Student: The target is a ribosome hibernation promoting factor from Planctomycetota: MTPSGALSVQVSIAVRHGHLSEASQEKLKEKVEKIGRYFDRLMSIEVVVELKNEHIPEVEIMVSAEHKHDFVAHDKADKLFASVDSAVQKIEQQLRKYKEKLQKRHRKAEQRRQDHAEDLPIEG

The starting binder is a nanobody, numbered sequentially along its chain: QVQLQESGGGLVQAGGSLRLSCAASGSIFEIPRMGWYRQAPGKQRELLASISLLGSTNYADSVKDRFTISRDNAKNTVYLQINSLKPEDTAVYYCNSLVSYDGDLLENYWGQGTQVTVSS

Computed backbone of the complex, before any changes:
Amino acid sequence: MTPSGALSVQVSIAVRHGHLSEASQEKLKEKVEKIGRYFDRLMSIEVVVELKNEHIPEVEIMVSAEHKHDFVAHDKADKLFASVDSAVQKIEQQLRKYKEKLQKRHRKAEQRRQDHAEDLPIEG
Amino acid sequence: QVQLQESGGGLVQAGGSLRLSCAASGSIFEIPRMGWYRQAPGKQRELLASISLLGSTNYADSVKDRFTISRDNAKNTVYLQINSLKPEDTAVYYCNSLVSYDGDLLENYWGQGTQVTVSS
Repeated sequence: MTPSGALSVQVSIAVRHGHLSEASQEKLKEKVEKIGRYFDRLMSIEVVVELKNEHIPEVEIMVSAEHKHDFVAHDKADKLFASVDSAVQKIEQQLRKYKEKLQKRHRKAEQRRQDHAEDLPIEG
Repeated sequence: QVQLQESGGGLVQAGGSLRLSCAASGSIFEIPRMGWYRQAPGKQRELLASISLLGSTNYADSVKDRFTISRDNAKNTVYLQINSLKPEDTAVYYCNSLVSYDGDLLENYWGQGTQVTVSS
């Protein structure tokens, strides 16, 4: 049972030009499900694993949030789970920046109401 | 840095088709996502379609039957085939790309837009 109250973030994993064991797919799913804890809304997570060059597995993670915000990361490395960890890190960075952007907009709106006690020219 | 250049817009009769192109140039390591948006006068900019580096696509419900996105990774170019055009498709169409120029940081870039006008 996930801590998000049965919010089943839909995780799909597609493997191209190769095969992943059930254990590897489950480990991959566990790593990407942690991304879903950045938002309290429903999200889908699509993972593509490209094994055309099995010595350099490529991973792509696409996260869809409510209100049609998409986040995408791609990475490749000499080991699958190094590629996964790196792509997850890139997604987490994008999510942090997005959350900070929303928080700054709320702070700016509050500060502008406090700062705009008079009509000031705003031209640059 | 990075520049996006759209082309392929213009005037077309209802029921017609256009193919929009957008080429990315500059200091580019990779482009994990490319996409197309549009903005009609008096409306908010809306996402139409996006395509990932490995070819995964996403479409807005309003256009999924008529629009097709594709990309050529060797040319860093994204295409939007727009079919069965209606007057309500009249808008400025914008290319967007999520670009890495150093392998670590990702930034969104926008083109200047290309006008599509559909006459009845």

Where do they meet?

Tutor: On a target face built from strands, including R16, E46, V48, E60, M62, D70, V72 and H74, and helical residues K90, Q93, Q94 and K97. All structures and binding outcomes here are computed estimates, with nothing measured.

In the binder's CDR1, E30 hydrogen-bonds to H74 and forms a salt bridge with K90, while P32 and R33 rest against V72. In CDR2, the S52 side chain and the L53 and L54 backbones hydrogen-bond to E60. In CDR3, the G103 backbone bonds to K90, and L106 lies against Q94. Each mutant makes swaps in the running best, initially this design.

Student: Should L105->G, in CDR3, bind worse than the running best?

Tutor: Yes, it is predicted to bind worse. L105 only grazes target K97, and the mutant has no reliable pose, so direct contacts explain little. Glycine may make the loop too flexible.

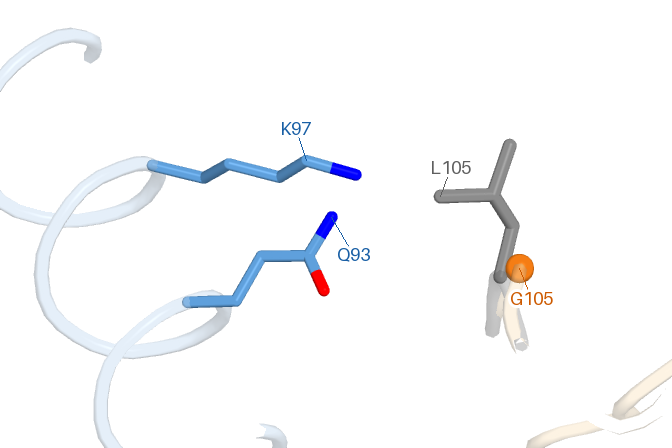
L105->G overlaid on the earlier pose near Q93 and K97, with the old side chain gray, the new one orange and target residues blue. Throughout, dashed lines are the polar contacts of just the one model drawn; a bond that most other predictions lack is treated as absent in the text.

Student: Is L54->T + S56->N, in CDR2, tolerated without loss of affinity?

Tutor: No, predicted affinity falls. L54 nestles against target V48, E50, E60 and H74, with backbone bonds to R16 and E60, while S56 makes only glancing contact nearby. The mutant cannot be placed with confidence. Smaller, more polar threonine may fill leucine's space poorly, but either swap could be responsible.

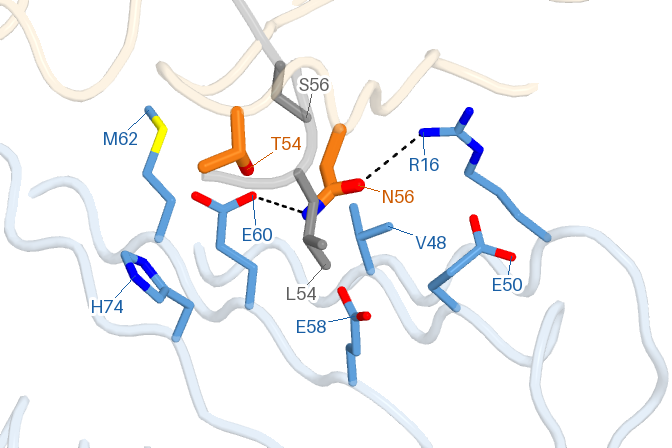
L54->T + S56->N near target R16, V48, E60, M62 and H74.

Student: Is L106->I, in CDR3, expected to keep, gain or lose binding?

Tutor: It is likely to lose binding. L106 lies against target Q94, and no dependable pose emerges with isoleucine. The two are equal in size, but isoleucine branches closer to the backbone, so shape probably matters here.

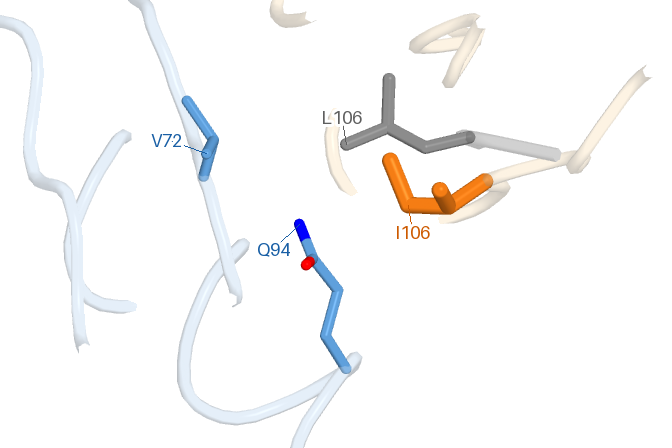
L106->I overlaid on the earlier pose near target V72 and Q94.

Student: Does S52->V, in CDR2, impair binding?

Tutor: Yes, in the prediction it does. The serine hydrogen-bonds to target E60. The mutant's pose is uncertain, but valine has no hydroxyl to offer, and a nonpolar group plausibly sits badly beside that carboxylate.

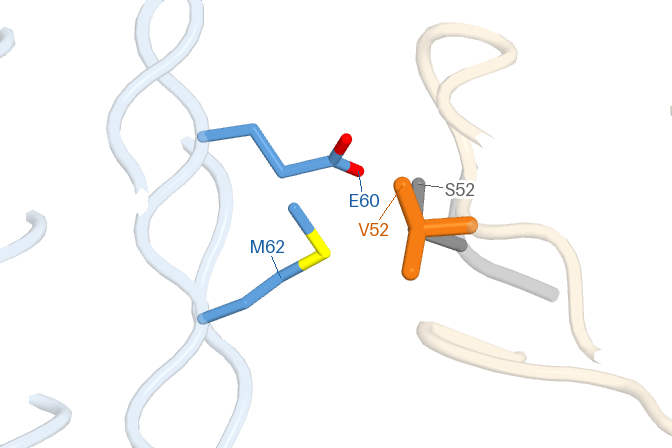
S52->V near target E60 and M62.

Student: Should N58->Y, also in CDR2, bind worse than the running best?

Tutor: Yes, worse binding is expected. Binder N58 has no consistent target contact, and the tyrosine mutant gives no trustworthy pose. The ring may be awkward to accommodate, but the contacts do not show why.

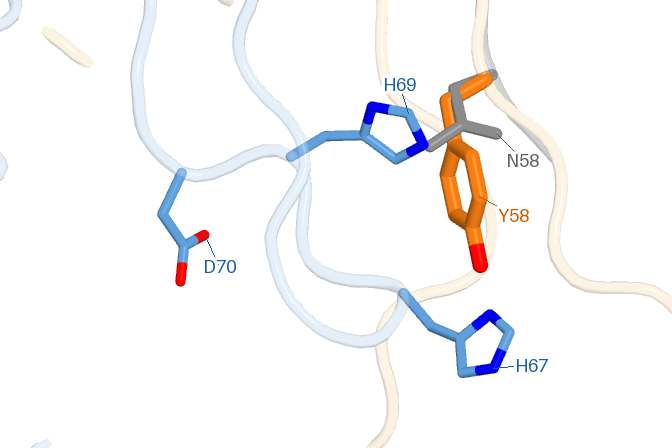
N58->Y near target H67, H69 and D70.

Student: Is N58->K tolerated without loss of affinity?

Tutor: Yes, and predicted affinity even improves. Where asparagine had no steady partner, lysine forms a salt bridge with target E46, and the pose shifts. Its reach and positive charge seem to suit this acidic spot, and tyrosine lacks that charge. This mutant becomes the running best.

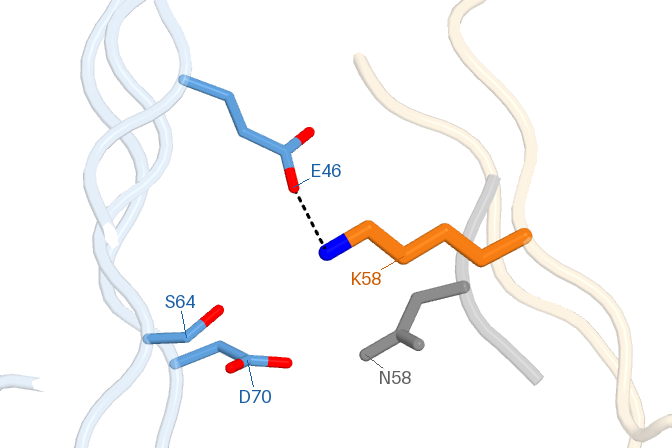
N58->K near target E46, S64 and D70.

Student: Is S56->G + N96->D expected to keep, gain or lose binding?

Tutor: It is likely to lose binding, and its pose is unresolved. In the running best, S56 leans on target M62, while N96, at the base of CDR3, has no lasting target contact. Glycine removes a contacting side chain and aspartate adds a charge, but their effects cannot be separated.

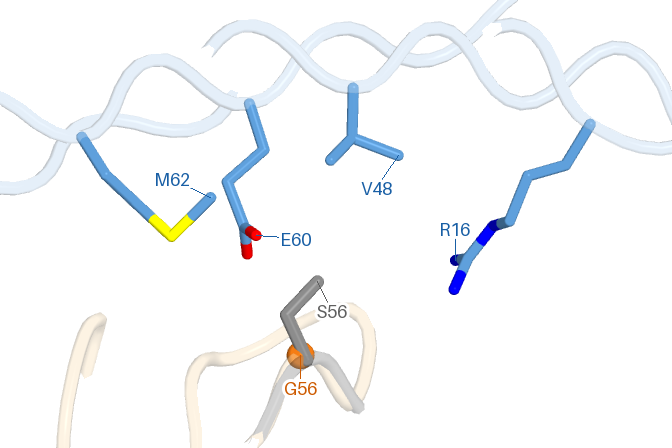
S56->G overlaid on the earlier pose near target R16, V48, E60 and M62.

Student: Does D104->Y, in CDR3, impair binding?

Tutor: No, it greatly improves predicted binding. Aspartate merely brushes target Q93, Q94 and K97. Tyrosine settles against K90 and Q93, and the pose shifts again. A broad ring can cover the hydrocarbon stretches of lysine and glutamine, which probably suits this helix better than a short acid. It joins K58 in the running best.

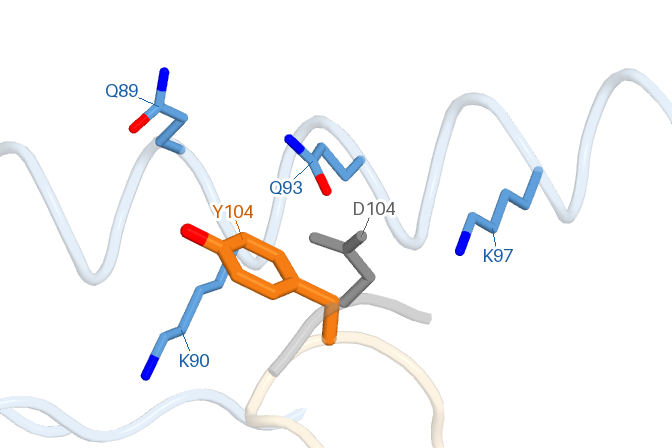
D104->Y near target Q89, K90, Q93 and K97.

Student: Should L54->I bind worse than the running best?

Tutor: Yes, it is modelled as weaker. Leucine now contacts target V48, E58, E60 and H74. Isoleucine keeps the packing with V48 and E60 and the backbone bond to R16, but loses E58, H74 and the backbone bond to E60. The L53 bond to E60 and the S56 bond to R16 also go. New packing of binder L98 with V72 and L106 with F71 apparently cannot compensate. I infer that the altered branching unsettles CDR2.

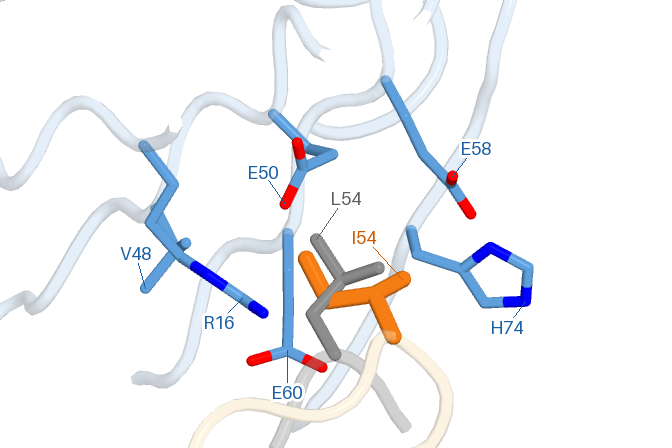
L54->I near target R16, V48, E58, E60 and H74.

Student: Is S56->L tolerated without loss of affinity?

Tutor: Yes, predicted affinity is about unchanged. Serine's hydrogen bond to target R16 gives way to leucine packing against V48 and M62. Elsewhere, binder E30 gains a hydrogen bond to H74, and L54 reaches E50. The gains seem to balance the lost bond, and the running best stays as it is.

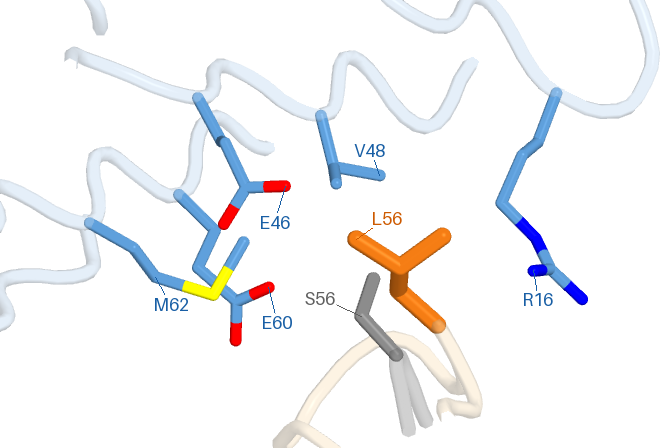
S56->L near target R16, V48, E60 and M62.

Student: Is L54->G expected to keep, gain or lose binding?

Tutor: It is likely to lose a great deal, and no convincing pose is found. Glycine could in principle make leucine's backbone bonds to target R16 and E60, but has no side chain to lay against V48 and H74. That packing may be what holds the backbone in position.

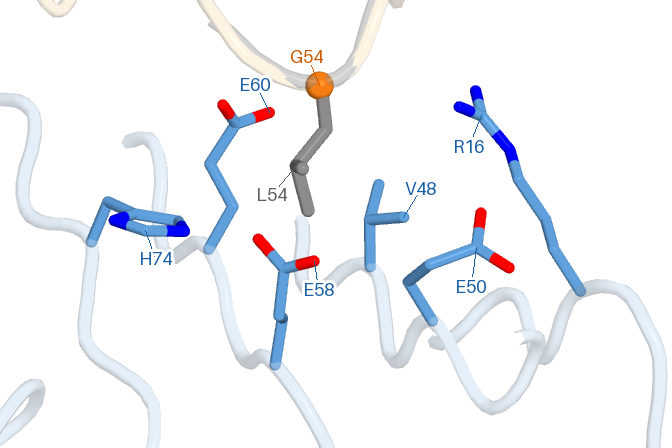
L54->G overlaid on the earlier pose near target R16, V48, E58, E60 and H74.

Student: Does L53->S, next door in CDR2, impair binding?

Tutor: Yes, predicted binding is severely impaired. L53 rests on target H74 while its backbone bonds to E60. The serine mutant has no reliable placement, which suggests that a small polar group cannot replace leucine's cover over the histidine ring.

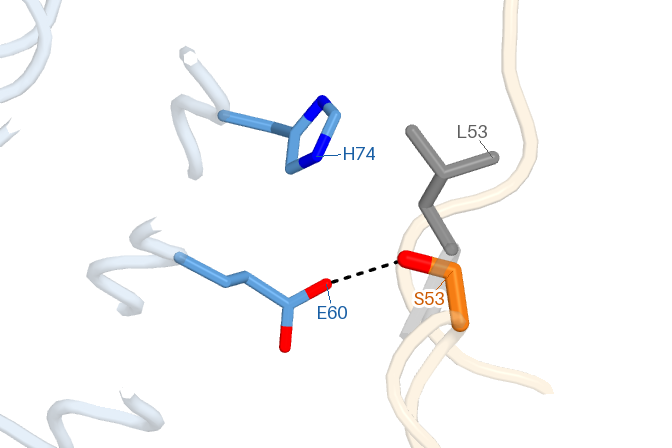
L53->S near target E60 and H74.

Student: Should L54->K bind worse than the running best?

Tutor: Yes, it is predicted to be far worse, with no credible pose. Target E58 and E60 might seem to invite a positive charge, but leucine also contacts V48 and H74, and R16 is close. Together with the other swaps here, this suggests a need for leucine's particular nonpolar shape.

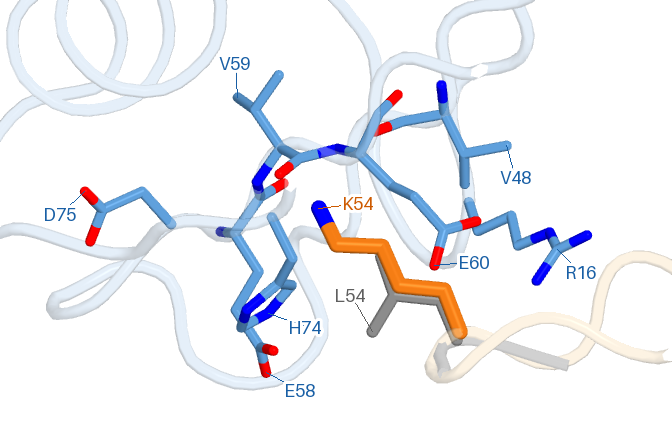
L54->K overlaid on the earlier pose near target R16, V48, E58, E60 and H74.

Student: Is L98->F, in CDR3, tolerated without loss of affinity?

Tutor: No, computed affinity drops. Leucine just skims target V72, whereas phenylalanine presses against D70 and V72, and binder L106 also reaches V72. The contacts do not explain the loss, and show that more touching need not mean a better design.

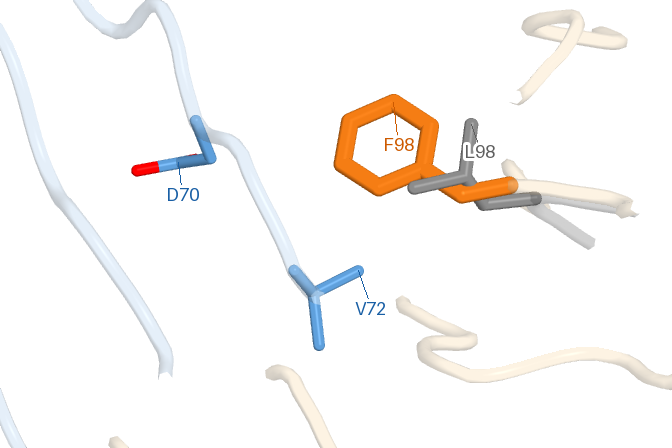
L98->F near target D70 and V72.

Student: Is L53->V expected to keep, gain or lose binding?

Tutor: It is likely to lose binding, though less than with serine. Valine retains both the backbone bond to target E60 and the packing with H74, so no missing contact accounts for it. Perhaps the shorter side chain covers the ring less fully.

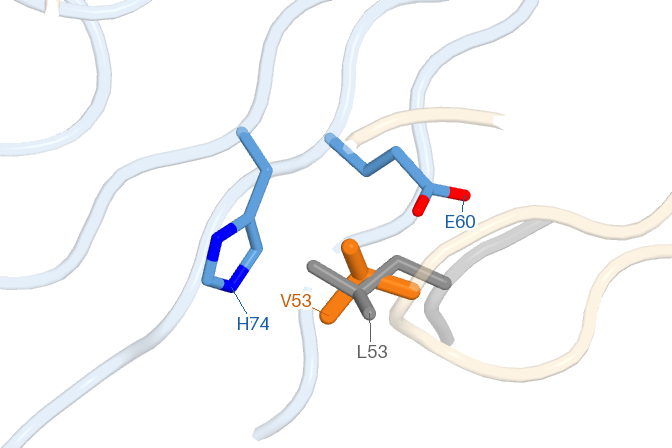
L53->V near target E60 and H74.

Student: Does P32->L + S56->V, in CDR1 and CDR2, impair binding?

Tutor: No, it improves predicted binding. Leucine takes over proline's contact with target V72, and valine trades serine's hydrogen bond to R16 for packing against M62. Binder E30 gains a hydrogen bond to H74, and L98 now rests on V72. Nonpolar side chains plausibly suit these nonpolar partners, but neither swap can be credited alone. Both enter the running best.

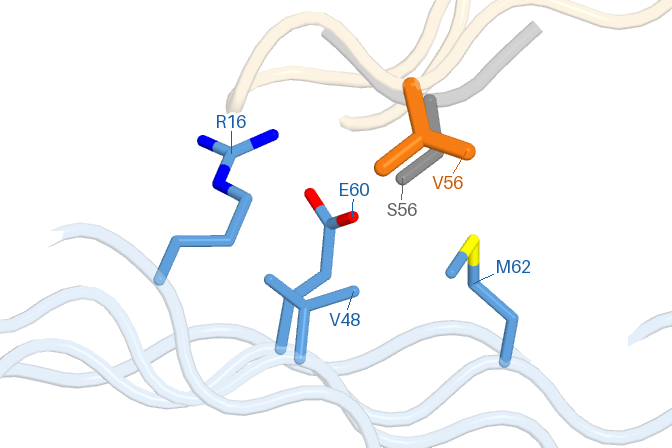
S56->V near target R16, V48, E60 and M62.

Student: Should S52->Q + G103->R, in CDR2 and CDR3, bind worse than the running best?

Tutor: Yes, far worse binding is expected. Glutamine still hydrogen-bonds to target E60 and also packs against it, but binder V56 loses contact with M62. The G103 backbone bond, now to Q94, disappears, and arginine only grazes K90. Glutamine may crowd CDR2, or arginine may distort CDR3 beside a like charge; the pair leaves that open.

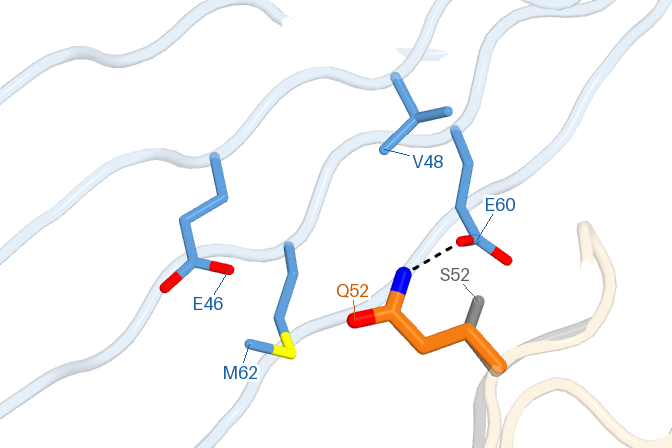
S52->Q near target E46, V48, E60 and M62.

Student: Which design comes out best overall?

Tutor: The one carrying P32->L + S56->V + N58->K + D104->Y. It has a confidently modelled interface and is predicted to bind far better than the start.

Its sequence is: QVQLQESGGGLVQAGGSLRLSCAASGSIFEILRMGWYRQAPGKQRELLASISLLGVTKYADSVKDRFTISRDNAKNTVYLQINSLKPEDTAVYYCNSLVSYDGYLLENYWGQGTQVTVSS

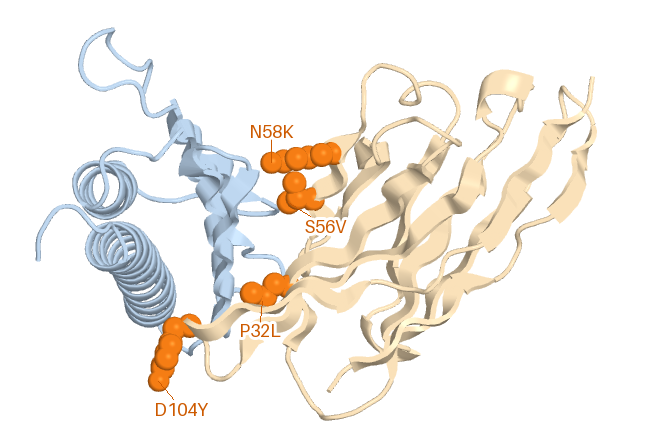
The whole final complex, with the target pale blue, the binder pale orange and side chains that differ from the start as orange spheres.

Student: So what does this target want from a binder?

Tutor: The predictions favor a closely fitted CDR2 on the target's strands. That means S52 bonding to E60, and leucines at binder positions 53 and 54 covering H74 and V48 while their backbones bond to E60 and, for L54, R16. Binder position 58 favors lysine, which pairs with E46. Position 56 accepts a nonpolar side chain against M62.

On the helix, the predictions favor tyrosine at binder position 104 against Q93, with G103 and L106 meeting Q94. In the best design, binder L32 and L98 also cover V72, E30 bonds to H74, and R33 forms a salt bridge with D70.

They disfavor shrinking either CDR2 leucine, changing the branching at binder positions 54 or 106, and putting lysine at 54, valine at 52, glycine at 105, tyrosine at 58 or phenylalanine at 98. Added bulk or charge appears to help only where the target offers a matching surface.